Changing a minibinder against a Bacteroidota DUF4440 protein

The surface covered by the binder ran along the target's greasy N-terminal helix, across a short loop and the next helix, and onto a neighbouring strand. The target was a DUF4440 domain-containing protein from Bacteroidota, and the binder was a three-helix design of 78 residues.

Target sequence: MKFLHLLLILSSLISACSDSNTTAESAIFAAMQKQETAWNAGDIHTFMETYWHHDSLLFVGGVGPVYGWQNTLDRYLKTYPDTVAMGKLKFNIIQVNRLSSNHYFVLGNWQLTRAIGNASGHFTLLFEKIDNKWLIVADHSS

Starting design: NQSNMSVAQLMWQFMQELKDLGDEEAEQLLEFLKEMMEQLAEANDDDDSEYNRQVMSMLAAIIEMLEEMMEERKKQQQ

Here is the predicted structure of the unmutated complex.
């Protein structure tokens, strides 16, 4: 009875909306969903749209920090040159903490299912509200 | 904090459960959510409370997500 279970989750969501932060959290959820969907369509450029398009963007991966939106894109393109390397991405959101009216911290896990070998790890994200949009300004993935 | 899930965490859980729906169930859910959204908009008592705006915003995000999922399924089937 999956439909009934979904209705129960929806009821919990409606009750949780008494929190004045729902609009921000919905936008953060939408950004994460956009990333997962874009990756699974093989579209790293759309995936990158959730990141702050700025030279001060911080991305820290397995080989260390990368500064700037373009440099981050270039690293993704080098590491994942085709859909075989990209595989299928699944996120699991573990923690969403409001730090201020303009900043959120997100902890999660990522999994890649690939014929060439599965991979997984965790991430922490700092989201910032910039020009009325919630964007990733710092990403540490390992 | 196992029982104190935020809106974003609950929405993510909802999305994971959505992925298991068949096409007919997904269409039924979409229609149900759109009807709920419409009824909430009509029941506006003027005082457009912050709670009502938050619920409408959350429902709009879920509807968009579900529409995107269903469209992606059609692309994969063709």
């Amino acid at each position: 009875m999956k439909f009934l279970h979904l209705l129960l989750i929806l009821s919990s969501l409606i009750s949780a909306c008494s929190d004045s932060n729902t609009t921000a959290e919905s936008a953060i959820f939408a950004a994460m969903q956009k990333q997962e969907t874009a990756w699974n369509a093989g579209d790293i450029h759309t995936f990158m749209e959730t990141y702050w398009h700025h030279d001060s963007l911080l991305f820290v991966g397995g080989v260390g920090p990368v500064y700037g939106w373009q440099n981050t894109l270039d690293r993704y393109l080098k590491t994942y040159p085709d859909t075989v390397a990209m595989g299928k991405l699944k996120f699991n959101i573990i923690q969403v903490n409001r730090l201020s009216s303009n900043h959120y911290f997100v902890l999660g896990n990522w999994q890649l299912t690939r014929a060439i070998g599965n991979a997984s790890g965790h991430f922490t994200l700092l989201f910032e509200k910039i020009d009325n949009k919630w964007l990733i300004v710092a990403d540490h993935s390992s | 904090n196992q029982s104190n899930m935020s809106v974003a965490q609950l929405m993510w859980q909802f999305m994971q459960e959505l992925k298991d729906l068949g096409d007919e169930e997904a269409e039924q859910l979409l229609e149900f959510l759109k009807e709920m959204m419409e009824q909430l908009a009509e029941a506006n008592d003027d005082d457009d409370s912050e709670y009502n705006r938050q619920v409408m915003s959350m429902l709009a995000a879920i509807i968009e997500m579900l529409e995107e999922m269903m469209e992606e399924r059609k692309k994969q089937q063709q």

Every structure and effect described here came from computational prediction, and none was confirmed by experiment. Each round was built on the working design, the best so far, and compared with it.

1. We began with E17R, in the binder's first helix, where the glutamate lay against target H5 and L6. The change was predicted to diminish binding. Arginine kept L6 but lost H5, and its positive charge may have suited the region near target K2 less well.

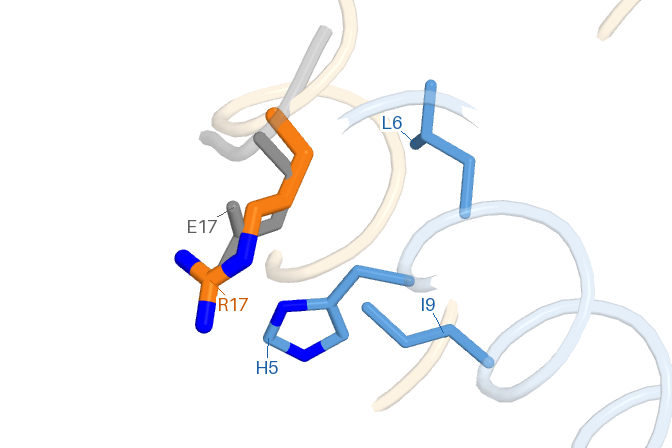
E17R beside target H5, L6 and I9, with the old side chain gray, the new one orange and target residues blue. Each close-up shows one of several predicted models, with close polar atoms joined by dashes; only those that persist from model to model count as bonds in the text.

2. F14A trimmed a first-helix ring that nestled among target L6, I9, L10 and L13. Binding was predicted to be far worse, and the binder could not be placed reliably. A methyl group probably left too much of that hydrophobic patch uncovered.

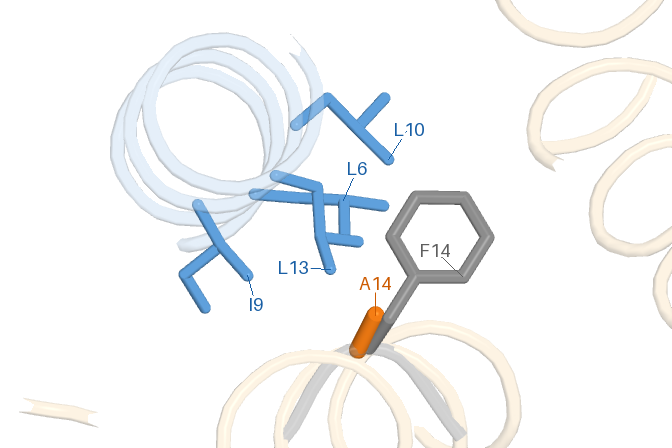
F14A with target L6, I9, L10 and L13.

3. One turn earlier, M11Y replaced a methionine tucked between target L13, S26 and F29. It came out far behind in the prediction, with no trustworthy arrangement of the chains. A rigid ring tipped with a hydroxyl may have fitted poorly where a flexible chain had been.

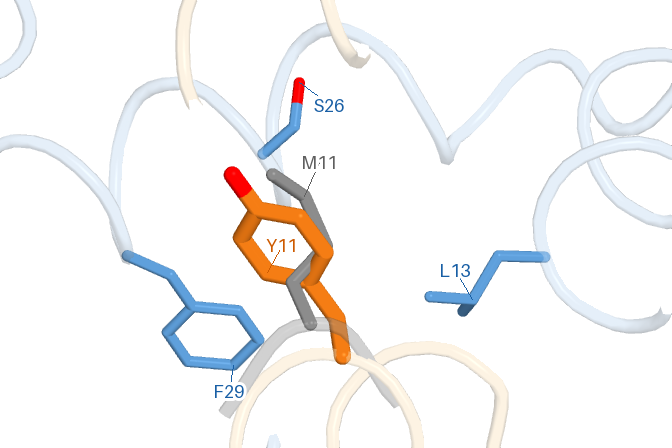
M11Y with target L13, S26 and F29.

4. M11W put tryptophan into that same space. This was predicted to be very harmful, and the binder's position was again uncertain. The pocket seemed to have little room for so large a ring.

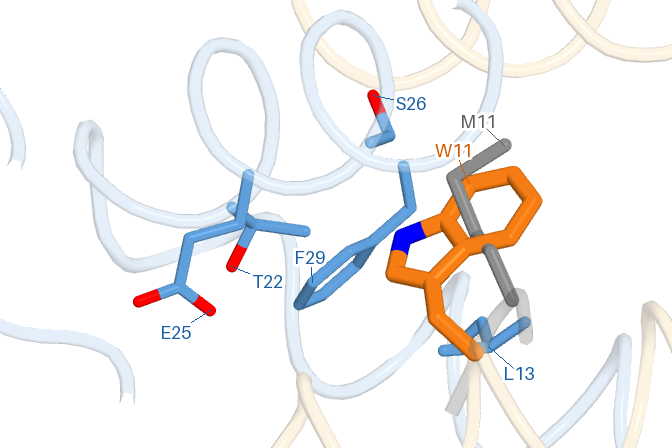
M11W with target L13, T22, E25, S26 and F29.

5. Next came V7T/Q54N/V55A. Binder V7 touched target A16, T22 and E25; in the third helix, Q54 hydrogen-bonded to target S20, T22 and T23, while V55 rested on I14 and C17. The variant was predicted to bind worse. Its N54 found the backbone of target C17 and D19, but T7 kept only E25, and A55 only C17. Thinner packing was a plausible cause, though no single change could be blamed.

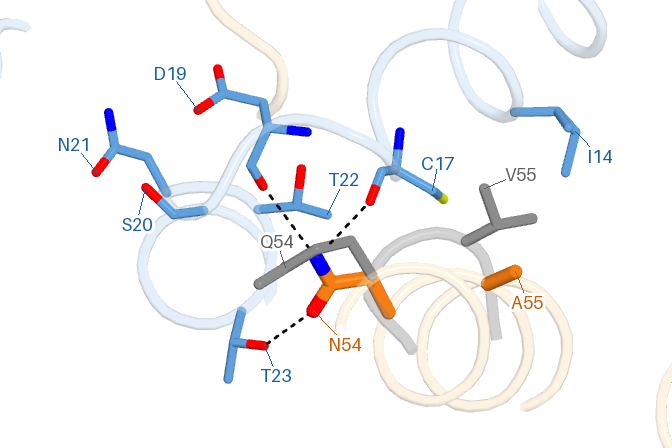
Q54N and V55A with target I14, C17, D19, S20, T22 and T23.

6. A8W/W12M/F14N altered three first-helix residues: A8, close against target E25 and V96; W12, spanning F29, M32, Q33, E36, F91 and I93; and F14, on its hydrophobic patch. The set was predicted to diminish binding sharply, and gave no dependable complex. Crowding at position 8 and the loss of two aromatic rings could each have contributed.

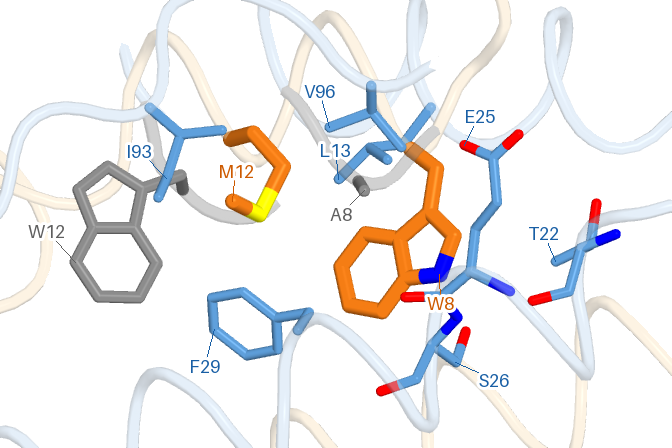
W12M and A8W, laid onto the earlier design's pose, with target L13, E25, F29, I93 and V96.

7. M11F/F14I/Q54L changed the binder's methionine beside target F29, its ring beside L6 and L10, and its hydrogen-bonding glutamine beside T23. The trio came out far behind in the prediction, with no clear placement. Two hydrophobic contacts had been reshaped and a polar side chain removed, so the causes could not be separated.

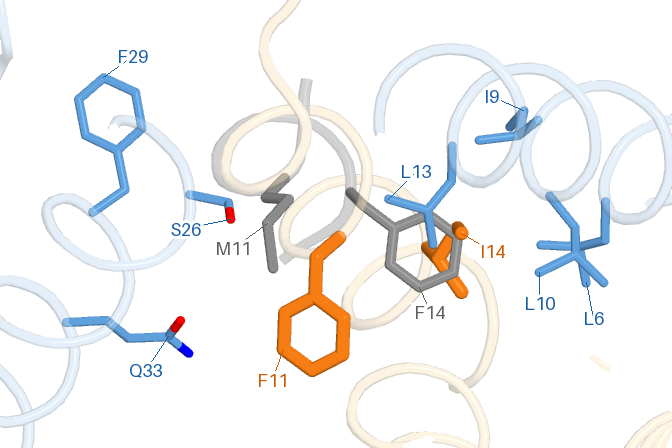
F14I and M11F with target L6, I9, L10, L13, S26 and F29.

8. In L21W/V55W/M65L, the binder's loop leucine had touched target L6, the valine I14 and C17, and the third-helix methionine F29 and Q33. This variant was predicted to bind much worse, and its docking was unresolved. Two new tryptophans may have been more bulk than the interface could take.

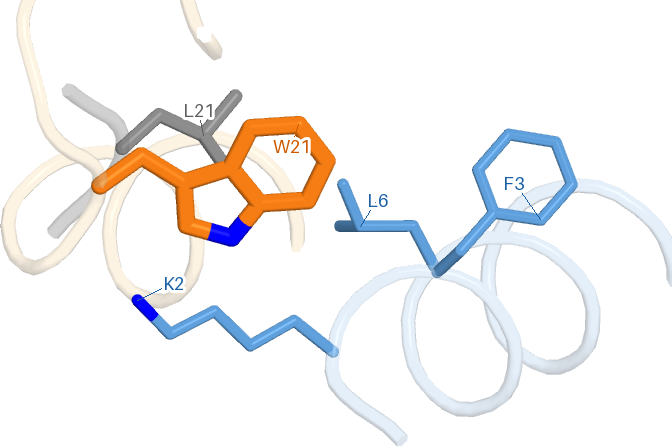
L21W with target K2, F3 and L6.

9. L21I alone swapped the binder's leucine against target L6 for its isomer. It was predicted to be harmless, though without gain, and was not kept. Isoleucine still touched L6, presumably supplying much the same greasy surface.

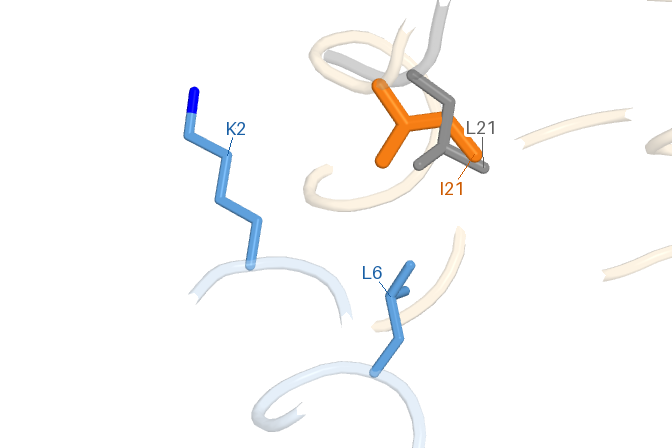
L21I with target K2 and L6.

10. Q54R replaced the binder's glutamine that bonded to the backbone of target S20, T22 and T23 and to the T23 side chain. It was predicted to boost binding greatly and became the working design. Arginine hydrogen-bonded to the backbone of target C17 and D19 and lay against C17 and S20. Its reach and positive charge probably suited the exposed carbonyls where that target helix ends. Asparagine had reached the same backbone in round 5, so those bonds alone may not explain the gain.

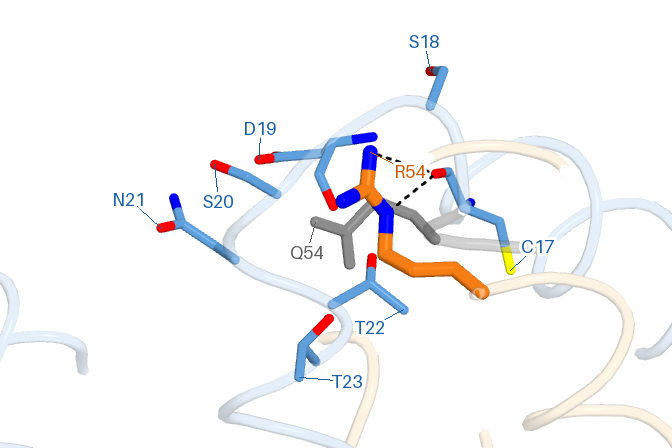
Q54R with target C17, S18, D19, S20, T22 and T23.

11. A8S added a hydroxyl to the binder's alanine, which touched target E25 and V96 and bonded to E25 through its backbone. The change was predicted to be very harmful. Serine made its own bond to target E25 and touched F29 and V96, but binder S6 and V7 lost their bonds to E25. The harm may have come from disturbing that network.

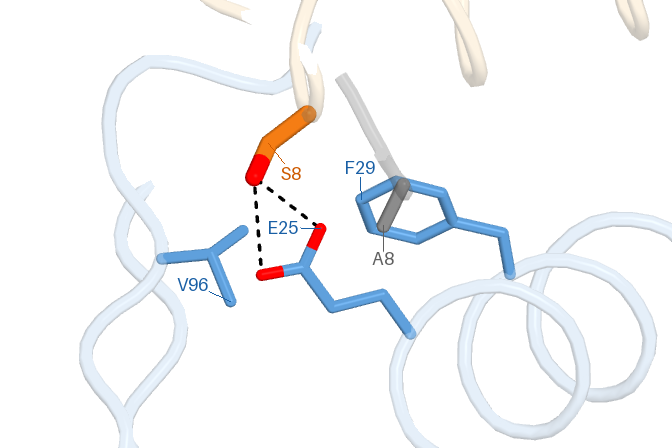
A8S with target E25, F29 and V96.

12. Q2L/Q16T/E17Q involved binder Q2, which had no lasting contact, Q16, which grazed target K90, and E17, which now bonded to H5 and touched L6. It came out level in the prediction and was set aside. The new leucine reached target H5, L8 and I9, the threonine made no steady contact, and the glutamine kept H5 and L6. Added contact at the fringe apparently counted for little, or was offset.

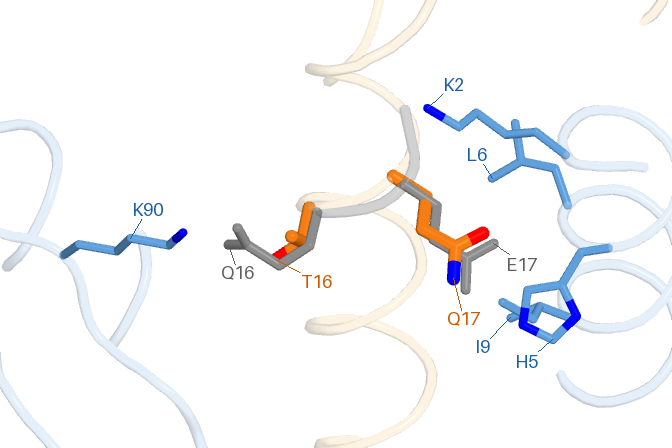
E17Q and Q16T with target K2, H5, L6, I9 and K90.

13. V55T put a hydroxyl on the binder residue resting on target I14 and C17. Predicted binding was about unchanged, and valine stayed. Threonine kept C17 and let go of I14, suggesting that this contact with I14 was dispensable.

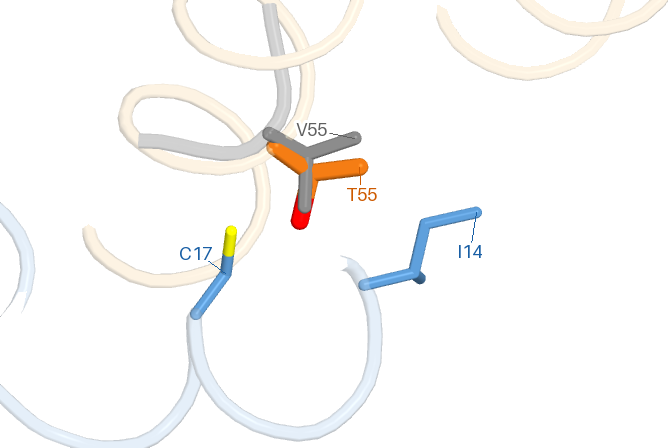
V55T with target I14 and C17.

14. L10M/L21G/L33W replaced three binder leucines, the first on target I9 and L13, the second on L6, and the third, in the second helix, on L10. Together they were predicted to diminish binding severely, leaving no credible pose. Glycine removed a contact and loosened the loop, and tryptophan may have crowded the target helix, but neither was tested alone.

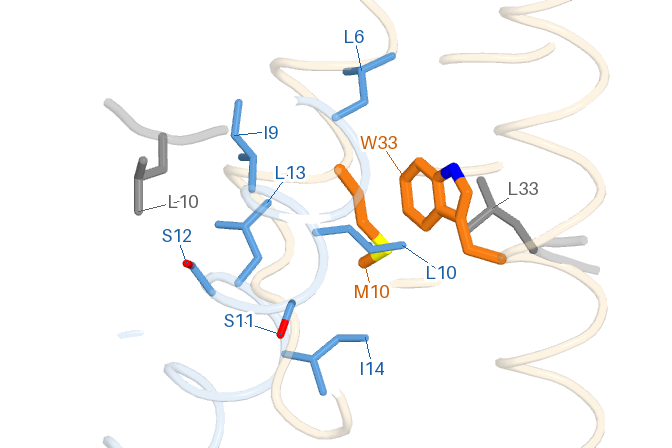
L10M and L33W, laid onto the earlier design's pose, with target L6, I9, L10, L13 and I14.

15. W12A removed the binder's indole, which covered target F29, M32, Q33, E36, F91 and I93 and hydrogen-bonded to the F91 backbone. It came out far behind in the prediction. Alanine touched only F29, and binder S6 and A8 lost their bonds to target E25. The tryptophan had probably anchored the first helix between the target's helix and strand.

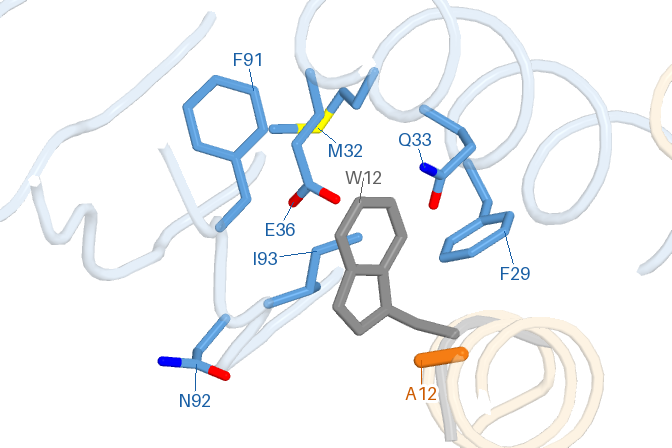
W12A with target F29, M32, Q33, E36, F91 and I93.

16. For L10R/M11L/M65V, the old binder residues touched target I9 and L13, the L13, S26 and F29 pocket, and F29, respectively. The combination was predicted to be helpful and became the working design. Binder R10 hydrogen-bonded to target S12, L11 filled the same pocket, and V65 met F29, A30 and Q33. Binder R54 also gained a bond to the target's S18 backbone. Snugger packing and added polar contacts may both have helped, but the credit belonged to the set.

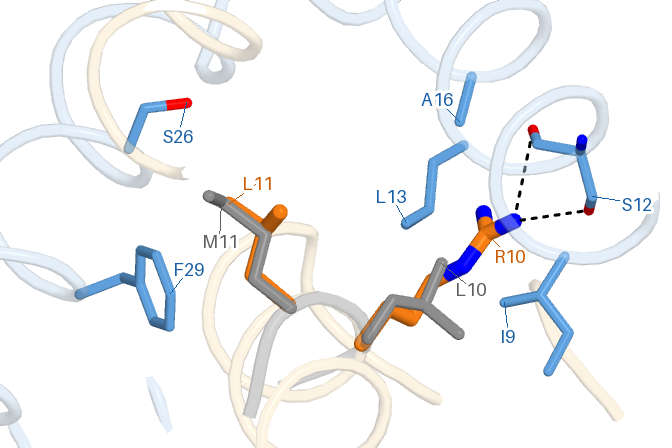
M11L and L10R with target I9, S12, L13, S26 and F29.

17. A8S/M15F/L29M changed binder residues lying against target E25, F29 and F3, respectively. The prediction was essentially a tie, and the changes were dropped. Serine again bonded to target E25, F15 added A30, and M29 added L6 and L7, while binder R10 lost its bond to S12. Unlike in round 11, binder S6 and V7 held on to E25, so the cost of serine seemed to depend on its surroundings, or was masked by the extra packing.

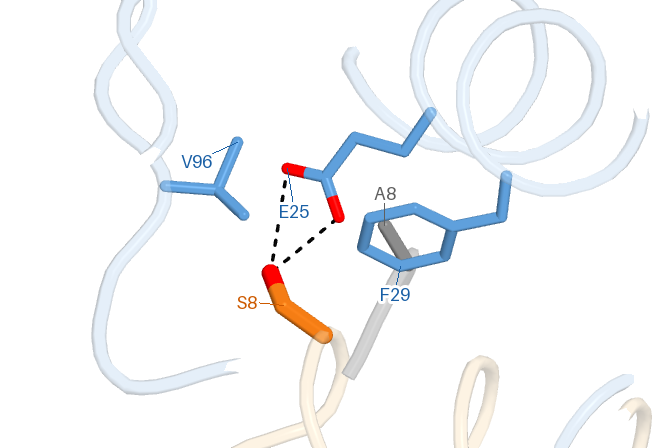
A8S with target E25, F29 and V96.

18. In A8E/L11F/K19W, the binder's alanine had adjoined target E25, the leucine had filled the pocket by F29, and the lysine had formed a salt bridge with E36. The variant was predicted to bind worse. Binder E8 sat near the like charges of target D19 and E25, and W19 traded the salt bridge for contact with T37. Binder F11 kept the pocket contacts, so electrostatics offered a likely, though unproven, explanation.

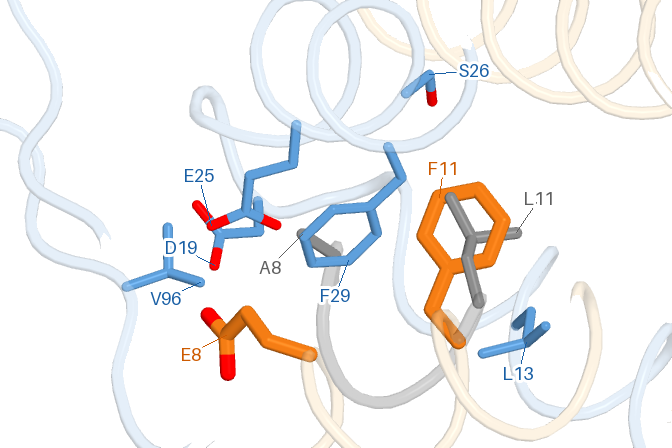
A8E and L11F with target L13, D19, E25, S26 and F29.

19. M58I changed a third-helix methionine lying across target L13, I14 and C17. It was predicted to diminish binding steeply. Isoleucine touched target C17 and T22 but lost L13 and I14, probably because its shorter, branched chain could not reach them.

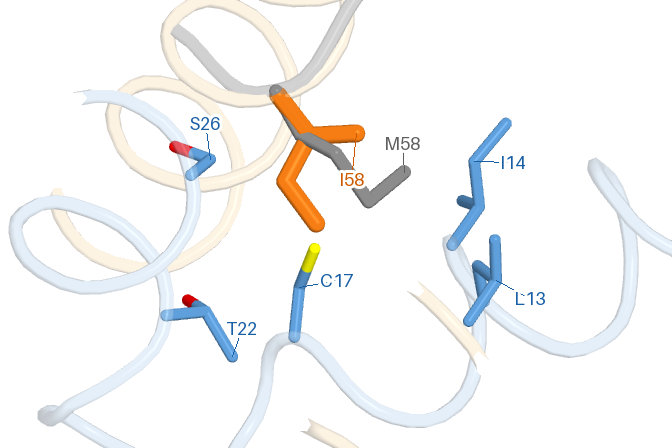
M58I with target L13, I14, C17 and T22.

The best design was that of round 16, carrying L10R/M11L/Q54R/M65V. It came out far ahead of the start in the prediction, with a confidently modelled interface.

Final design: NQSNMSVAQRLWQFMQELKDLGDEEAEQLLEFLKEMMEQLAEANDDDDSEYNRRVMSMLAAIIEVLEEMMEERKKQQQ

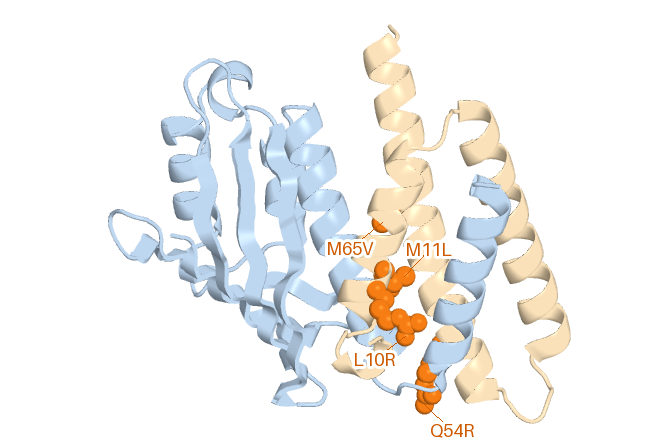
The final complex, with the target pale blue, the binder pale orange and side chains that differ from the start as orange spheres.

What did this target want? The predictions favored three hydrophobic anchors on the binder: tryptophan at 12 between the target's helix and strand, phenylalanine at 14 on its N-terminal helix, and methionine at 58 across L13, I14 and C17. Binder position 11 did best with leucine or methionine, and R10 and V65 were favored in company with L11. Among polar contacts, the predictions favored arginine at binder position 54 against the target backbone around C17, and alanine at 8 with the neighbouring bonds to target E25 intact. Binder positions 21 and 55 tolerated conservative swaps. The changes to avoid were shrinking the anchors, putting tyrosine or tryptophan at 11 or arginine at 17, and, less certainly, bringing negative charge near target E25 or giving up the salt bridge to E36.